The binder covers a largely helical surface of a DUF835 domain-containing protein from an unclassified Thermococcus. Proline, leucine and aromatic side chains give this surface a nonpolar middle, while polar and charged residues, including lysines and arginines, lie around it.

Target sequence: MKIFTLGGASGIFLCDHLEKWELFLTLLNSRKGFVISREPLSFVKRRLGSKEVPVLWLTKVEGENSVHPSRLPYLLQTLVDFMRGEDAPKVVLLDGFEYLVLENGFKPVFKFLTSLKDYALLNNTIVLLPLSKKAFDEREYAMLSKEFPRARSRE

The starting design, an 87-residue minibinder: NPPIPEHYSNAVLEHIYDVLTDEPEMKDVVKKLMKKEGGIYSLKITKEDLEEFKKKVEAAKKNPDADYAPVAESFLEYLEEFYKKQQ

Predicted structure:
């Protein structure tokens, strides 16, 4: 088992979709968590088991625990409230990044992420941002890579 | 969709301000609706300015190049609820 190098870190960290749940659940062991999910709540609950983690389903489907992808100010408010709510280490799984970009454009979502990063740094929070490199052109990925480090996988 | 929050924090108002004042179509009306003083953002809403903003949001929604339109629409929804509560 490899020592997980994100301990004591804060900010936004890129990861592959294939490792997002492994990374999130590892970090959740010592942290309070929040999930923004592209998958329905039943799938997320199966991943979480008995853990009590707030979840919002990123979808155009109306529901109590869902949020429309165009509502970036609402998402930012929700995550800032979580980060500032308790004086404890925190982890956010911000899934659905490509879907947010599709619905809002790259520029507004990038500005959303830089704002979110500032609050993550101030509030002892790790934000995991799963993405596929292939979903972005070279310029977009270069901006993401410059602004956000990659998470390290468990081994 | 969950309801609009009763109060956007300063962090969210700052984000909205940054996104919308970057756009020539929105800049002047947003600066009338939102005051920035020493990093603190507050609202000053008149019916006239709200109606002006609403017209610009509707135009932005019809413009495929207006990637800021969803943020503008979210802010309009917030302003309308805020204004309604002050009446």
């Amino acid at each position: 088992m490899k020592i997980f190098t994100l301990g004591g870190a804060s900010g936004i960290f890129l990861c592959d979709h294939l490792e997002k749940w492994e990374l999130f659940l590892t970090l959740l062991n010592s942290r309070k968590g929040f999930v923004i999910s592209r998958e329905p709540l039943s799938f997320v609950k199966r991943r979480l088991g008995s853990k009590e983690v707030p979840v919002l389903w990123l979808t155009k489907v109306e529901g109590e625990n869902s949020v429309h992808p165009s509502r970036l100010p609402y998402l930012l408010q929700t995550l800032v409230d979580f980060m500032r709510g308790e004086d404890a280490p925190k982890v956010v799984l911000l899934d659905g990044f490509e879907y947010l970009v599709l619905e809002n454009g790259f520029k507004p979502v990038f500005k959303f992420l830089t704002s979110l990063k500032d609050y993550a740094l101030l509030n002892n929070t790790i934000v995991l941002l799963p993405l596929s490199k292939k979903a972005f052109d070279e310029r977009e990925y270069a901006m993401l890579s410059k602004e956000f480090p990659r998470a390290r996988s468990r081994e | 969709n969950p309801p609009i929050p009763e109060h956007y924090s300063n962090a969210v108002l700052e984000h909205i301000y940054d996104v919308l004042t970057d756009e020539p179509e929105m800049k002047d009306v947003v600066k009338k609706l939102m005051k920035k003083e020493g990093g603190i953002y507050s609202l000053k809403i008149t019916k006239e300015d709200l109606e002006e903003f609403k017209k610009k949001v509707e135009a932005a929604k019809k413009n495929p190049d207006a990637d800021y339109a969803p943020v503008a629409e979210s802010f309009l929804e917030y302003l309308e609820e805020f204004y309604k509560k002050q009446q």

At the start, the binder's N-terminal loop runs along the target's Arg71, Tyr74 and Gln77. Its first helix lies across the target's Pro73, Leu76, Lys111 and Phe112, and its fourth helix meets the target's Ser70 and Pro73. All structures and effects on binding described here come from computational prediction, not from laboratory measurement.

## Variant 1: P2K and Y8N

In the variant with P2K and Y8N, the bond with the target is predicted to be far weaker than in the starting design. Originally, the binder's Pro2 rests against the target's Tyr74 and hydrogen-bonds through its backbone to Arg71, while the binder's Tyr8 lies against the target's Pro73 and Gln77. The variant cannot be placed reliably on the target, so its contacts are unknown. Losing the two rings may unsettle the loop, but their separate effects are unresolved here. The starting design stays.

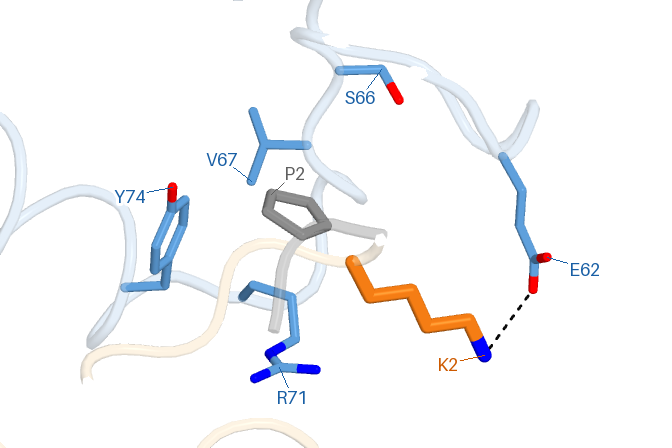
The P2K replacement, with the old side chain in gray, the new one in orange, and target residues including Arg71 and Tyr74 in blue. Each close-up shows one of several predicted models, with close polar atoms joined by dashes; the discussion ignores those that don't recur across predictions.

## Variant 2: P5Y and E23D

After P5Y and E23D, the binder is expected to hold on to the target far more tightly than the starting design does. The binder's Pro5 touches the target's Tyr74 and Gln77. Tyrosine keeps both contacts and extends to the target's Thr78, adding packing and a hydrogen bond. The binder's Glu23 forms a salt bridge with the target's Lys107, whereas the shorter aspartate finds no lasting partner on the target. Elsewhere, the binder's Asn1 gains hydrogen bonds to the target's Gly63 and Arg71.

The longer reach at position 5 is a plausible cause, although neither replacement is tested alone. Both are carried forward.

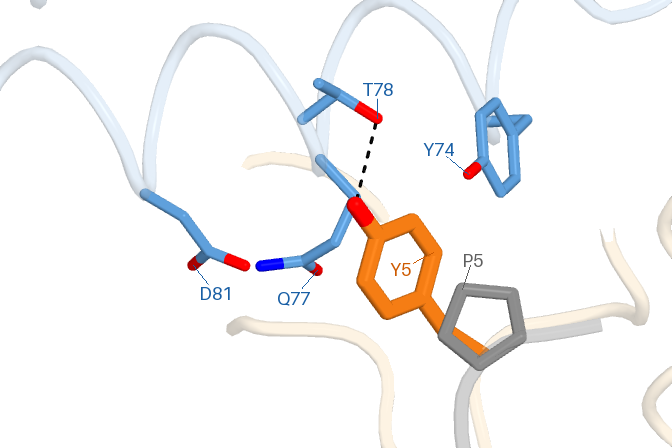
P5Y beside the target's Tyr74, Gln77, Thr78 and Asp81.

## Variant 3: S74E

Predicted binding of the target improves after S74E. The binder's Ser74 touches only the target's Pro73. Glutamate keeps that contact, lies along the target's Arg71, forms a salt bridge with it, and hydrogen-bonds to the backbone of the target's Tyr74. Its carboxylate appears well placed to meet both a positive charge and a backbone amide.

Elsewhere, the binder's Asn1 exchanges its backbone bond to the target's Gly63 for one to Glu62, and the target's Pro73 gains contact with the binder's Val71 while largely losing Tyr8. S74E joins the best design so far.

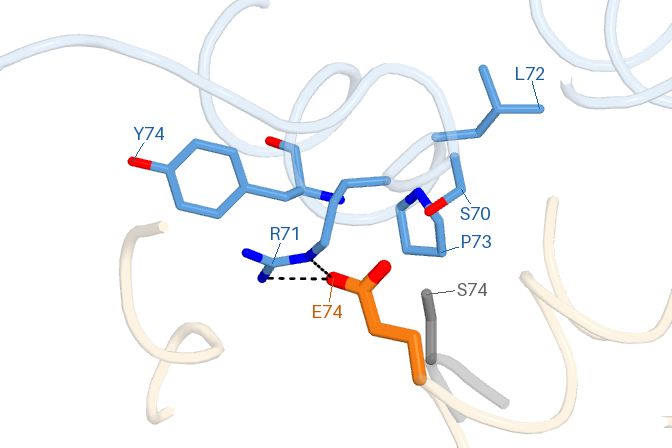
S74E with the target's Arg71, Pro73 and Tyr74.

## Variant 4: S9N

With S9N, the modelled binder grips the target about as well as the best design so far. The binder's Ser9 hydrogen-bonds to the target's Gln77 through both backbone and side chain. Asparagine keeps the backbone bond and leans on Gln77, but directs its side-chain bond to the target's Asp81. One polar contact seems to substitute for another, and new contacts from the binder's His7 and Ala11 bring no evident benefit. Ser9 is retained.

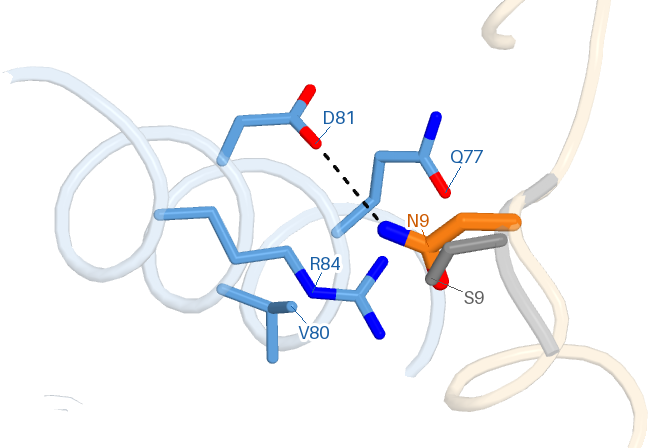
S9N near the target's Gln77, Val80, Asp81 and Arg84.

## Variant 5: I4E and E74L

I4E and E74L together give what is predicted to be a far poorer binder than the best design so far. The binder's Ile4 only grazes the target's Arg71, whereas its Glu74 bonds to both that arginine and the target's backbone. No dependable arrangement of the complex emerges for the variant. Leucine can form neither of the glutamate's polar interactions, which may explain the loss, but the new charge at position 4 could also contribute. Neither replacement is kept.

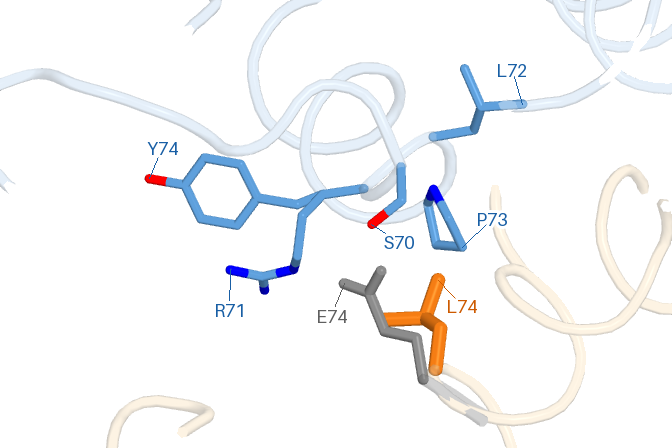
E74L, with the variant laid onto the earlier design's pose, beside the target's Arg71, Pro73 and Tyr74.

## Variant 6: H7F and Y8E

Carrying H7F and Y8E, the binder is computed to bind far worse than the best design so far. Beforehand, the binder's His7 just brushes the target's Gln77, and its Tyr8 makes only faint contact with the target's Pro73 and Gln77. Afterwards, the binder's position is too uncertain to read contacts from. Such light initial contacts do not explain so large a loss. As in variant 1, Tyr8 is removed alongside another change, so it is only a suspect. Both replacements are dropped.

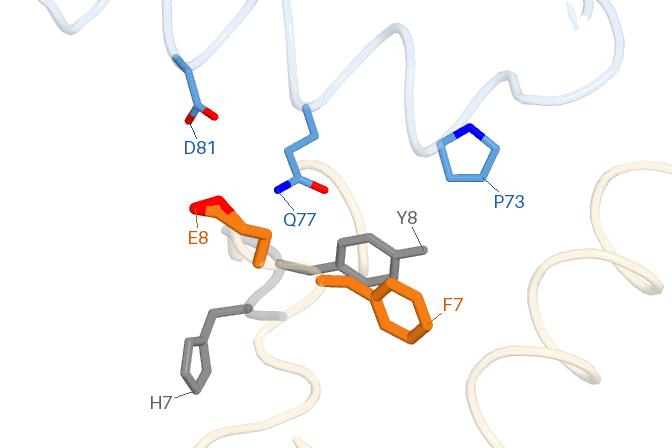
H7F and Y8E with the target's Pro73, Gln77 and Asp81.

## Variant 7: N1H

In the N1H variant, the predicted bond with the target is weaker than in the best design so far. The binder's Asn1 hydrogen-bonds to the target's Glu62 through its backbone and to Arg71 through its side chain. Histidine preserves the backbone bond and settles against Glu62, but loses the bond to Arg71. The asparagine amide probably makes a better acceptor for the arginine in this geometry, and Asn1 stays.

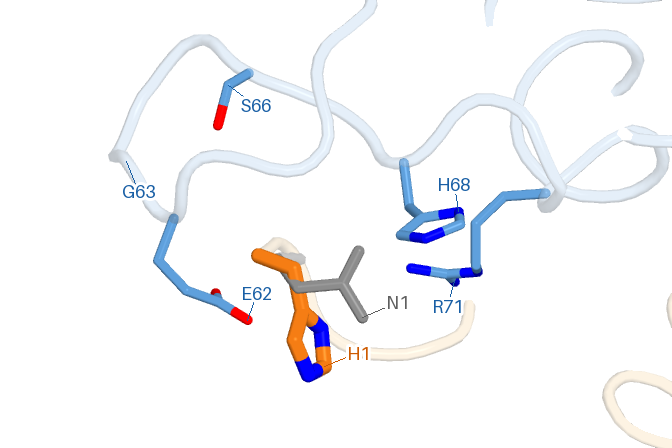
N1H among the target's Glu62, His68 and Arg71.

## Variant 8: Y8H

After Y8H, the binder is expected to hold on to the target far more loosely than the best design so far does. The binder's Tyr8 scarcely meets the target's Pro73 and Gln77, yet with histidine there the complex has no trustworthy predicted geometry. This single replacement shows that position 8 matters in its own right, although its target contacts do not reveal why. The larger ring may help shape the binder's loop. Tyr8 is kept.

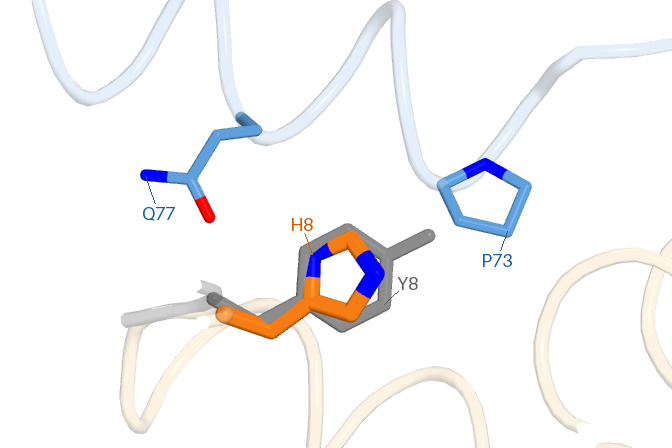
Y8H next to the target's Pro73 and Gln77.

## Variant 9: Y8V and D18E

Computed binding deteriorates sharply after Y8V and D18E. Valine at binder position 8 retains only a glancing contact with the target's Gln77. The binder's Asp18 engages the target's Lys111 through packing, a backbone hydrogen bond and a salt bridge, while the longer glutamate merely skims Lys111 and nearby Ser115. The binder's loop also loses hydrogen bonds from Asn1 to the target's Glu62 and from Tyr5 to the target's Thr78.

Those losses fit a supporting role for Tyr8, but either replacement could be harmful. The best design so far is unchanged.

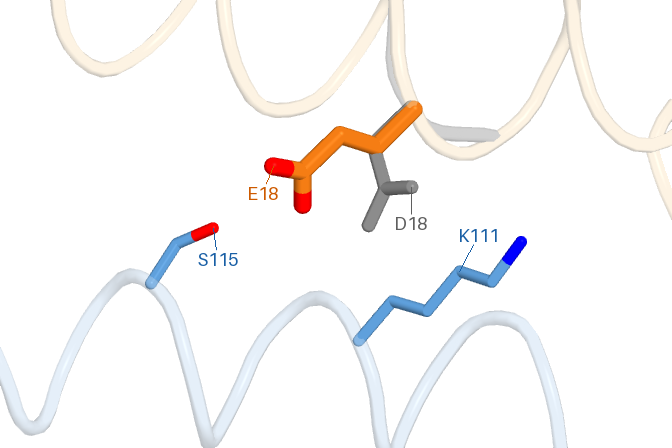
D18E beside the target's Lys111 and Ser115.

## Variant 10: E74D

With E74D, the binder is predicted to grip the target worse than the best design so far. Aspartate still touches the target's Pro73, but gives up the salt bridge to Arg71 and the hydrogen bond to the backbone of the target's Tyr74. The charge is the same and the side chain is one methylene shorter, which suggests that reach matters here as well as charge. The binder keeps Glu74.

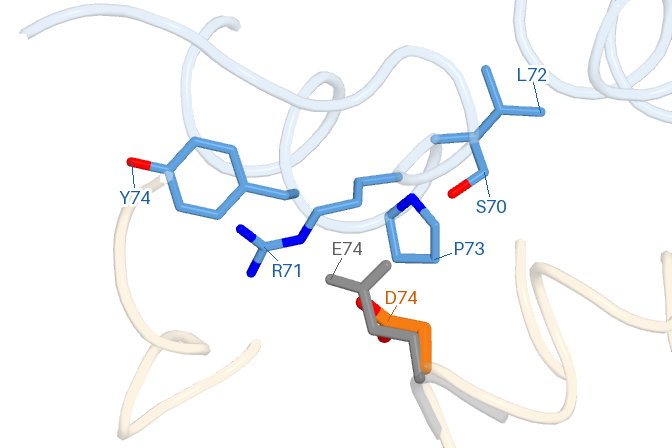
E74D with the target's Arg71, Pro73 and Tyr74.

## Variant 11: A11W

A11W is predicted to make a far poorer binder than the best design so far. The binder's Ala11 sits against the target's Tyr119, and tryptophan additionally reaches the target's Val80 and Arg84. However, the binder's Asp18 loses its salt bridge to the target's Lys111, and its Val71 comes away from the target's Pro73. The bulky indole may shift the first helix, gaining local contact at the expense of the wider fit. Ala11 remains.

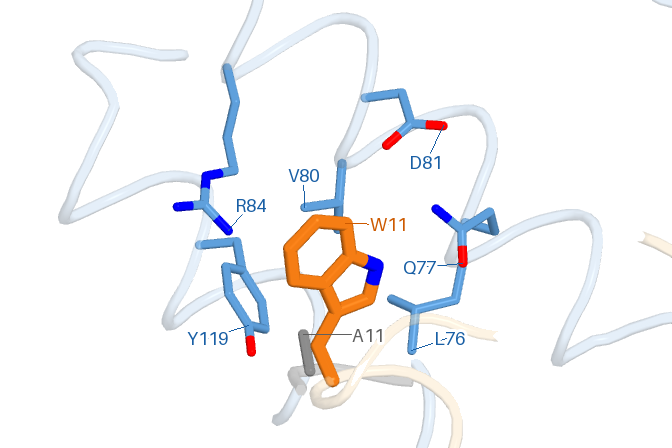
A11W near the target's Val80, Arg84 and Tyr119.

## Variant 12: I4L and I16M

Carrying I4L and I16M, the modelled binder binds worse than the best design so far. Binder position 4 remains at the very edge of the target's Arg71, and methionine at position 16 meets the target's Pro73 as isoleucine does. The contacts therefore leave the result unexplained. Both replacements remove a stiff, beta-branched side chain, which might loosen local packing. Neither is carried forward.

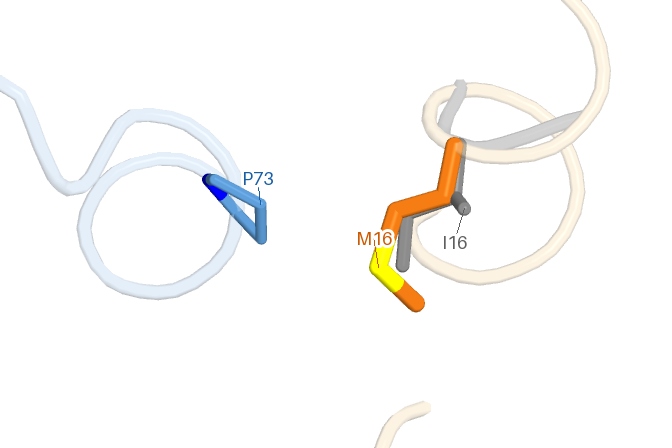
I16M beside the target's Pro73.

## Variant 13: H15Y

In the H15Y variant, the computed bond with the target is stronger than in the best design so far. The binder's His15, in the first helix, nestles among the target's Leu76, Lys111 and Phe112. Tyrosine keeps these neighbours, reaches the target's Leu72 and hydrogen-bonds to the backbone of its Pro108. The larger ring probably fills this mostly nonpolar site better, while its hydroxyl finds a carbonyl partner. H15Y is carried forward.

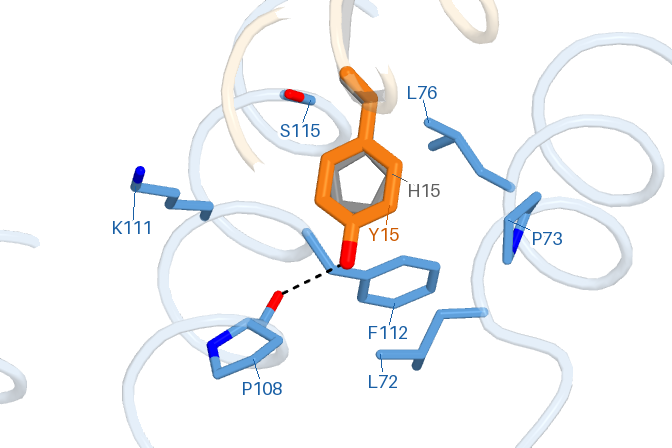
H15Y among the target's Leu72, Leu76, Pro108, Lys111 and Phe112.

## Variant 14: A11P

After A11P, the binder is expected to hold on to the target about as tightly as the best design so far does. Proline rests against the target's Tyr119 just as alanine does. The binder's Asn1 and Tyr8 pick up contacts with the target's His68 and Pro73, respectively, without a clear advantage. Proline is probably tolerated because it is compact and sits near the start of the helix, where it disrupts little. The design keeps Ala11.

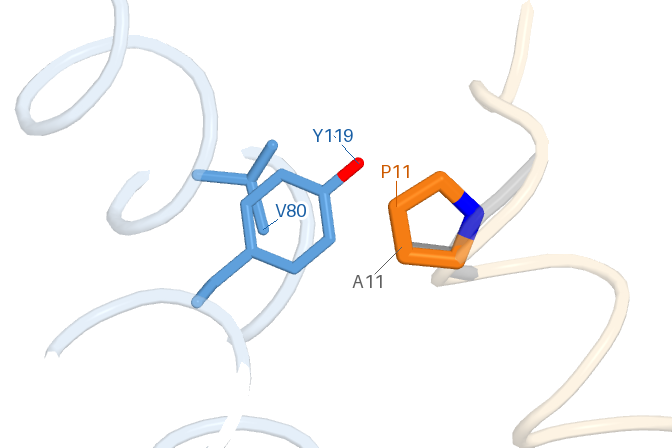
A11P with the target's Val80 and Tyr119.

## Variant 15: Y5K

Predicted binding after Y5K remains comparable to that of the best design so far. Like the binder's Tyr5, lysine lies along the target's Tyr74, Gln77 and Thr78 and hydrogen-bonds to Thr78. An aromatic ring thus seems unnecessary here, since a long aliphatic stem with a polar tip can do similar work. Tyr5 stays.

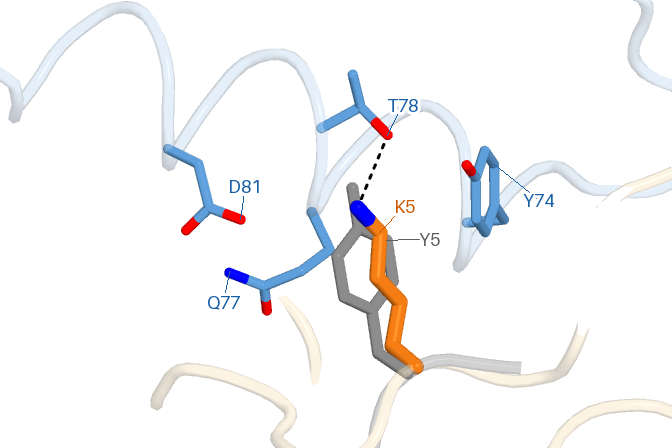
Y5K beside the target's Tyr74, Gln77 and Thr78.

## The final design

The best design overall carries P5Y, H15Y, E23D and S74E. It is predicted to bind far better than the starting design, and its interface is modelled with confidence.

Final sequence: NPPIYEHYSNAVLEYIYDVLTDDPEMKDVVKKLMKKEGGIYSLKITKEDLEEFKKKVEAAKKNPDADYAPVAEEFLEYLEEFYKKQQ

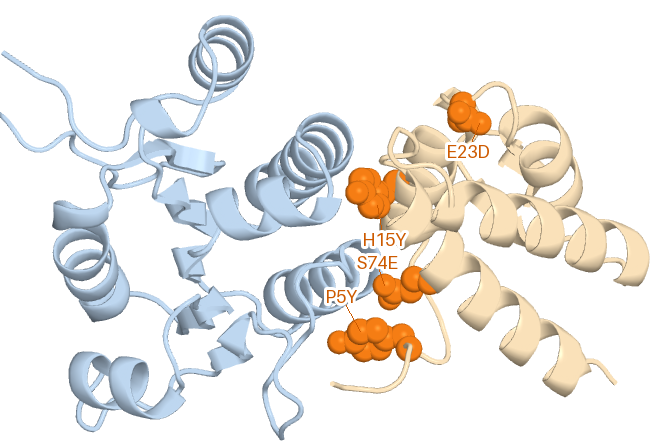
The whole final complex, with the target in pale blue, the binder in pale orange, and side chains that differ from the start as orange spheres.

## What this target wants

The predictions favor side chains that combine packing with a well-placed polar tip. The clearest cases are the binder's Glu74, long enough to reach the target's Arg71 and nearby backbone, and its Tyr15, which fits among the target's Leu72, Leu76 and Phe112 while bonding to Pro108. At binder position 5, tyrosine and lysine both reach the target's Thr78 and serve similarly.

The favored binder loop keeps Asn1 and especially Tyr8, whose importance exceeds its visible contacts, while position 9 accepts serine or asparagine. Position 11 suits a compact residue such as alanine or proline. In the final model, the binder's Val12, Ile16 and Val71 surround the target's Pro73, and its Asp18 and Asp22 pair with the target's lysine patch at 107 and 111, although no variant tests these positions alone.

The predictions argue against tryptophan at binder position 11, a shorter acid at 74, histidine at 1 and replacing Tyr8. Added contacts do not guarantee tighter predicted binding, and even a replacement that preserves charge can weaken it.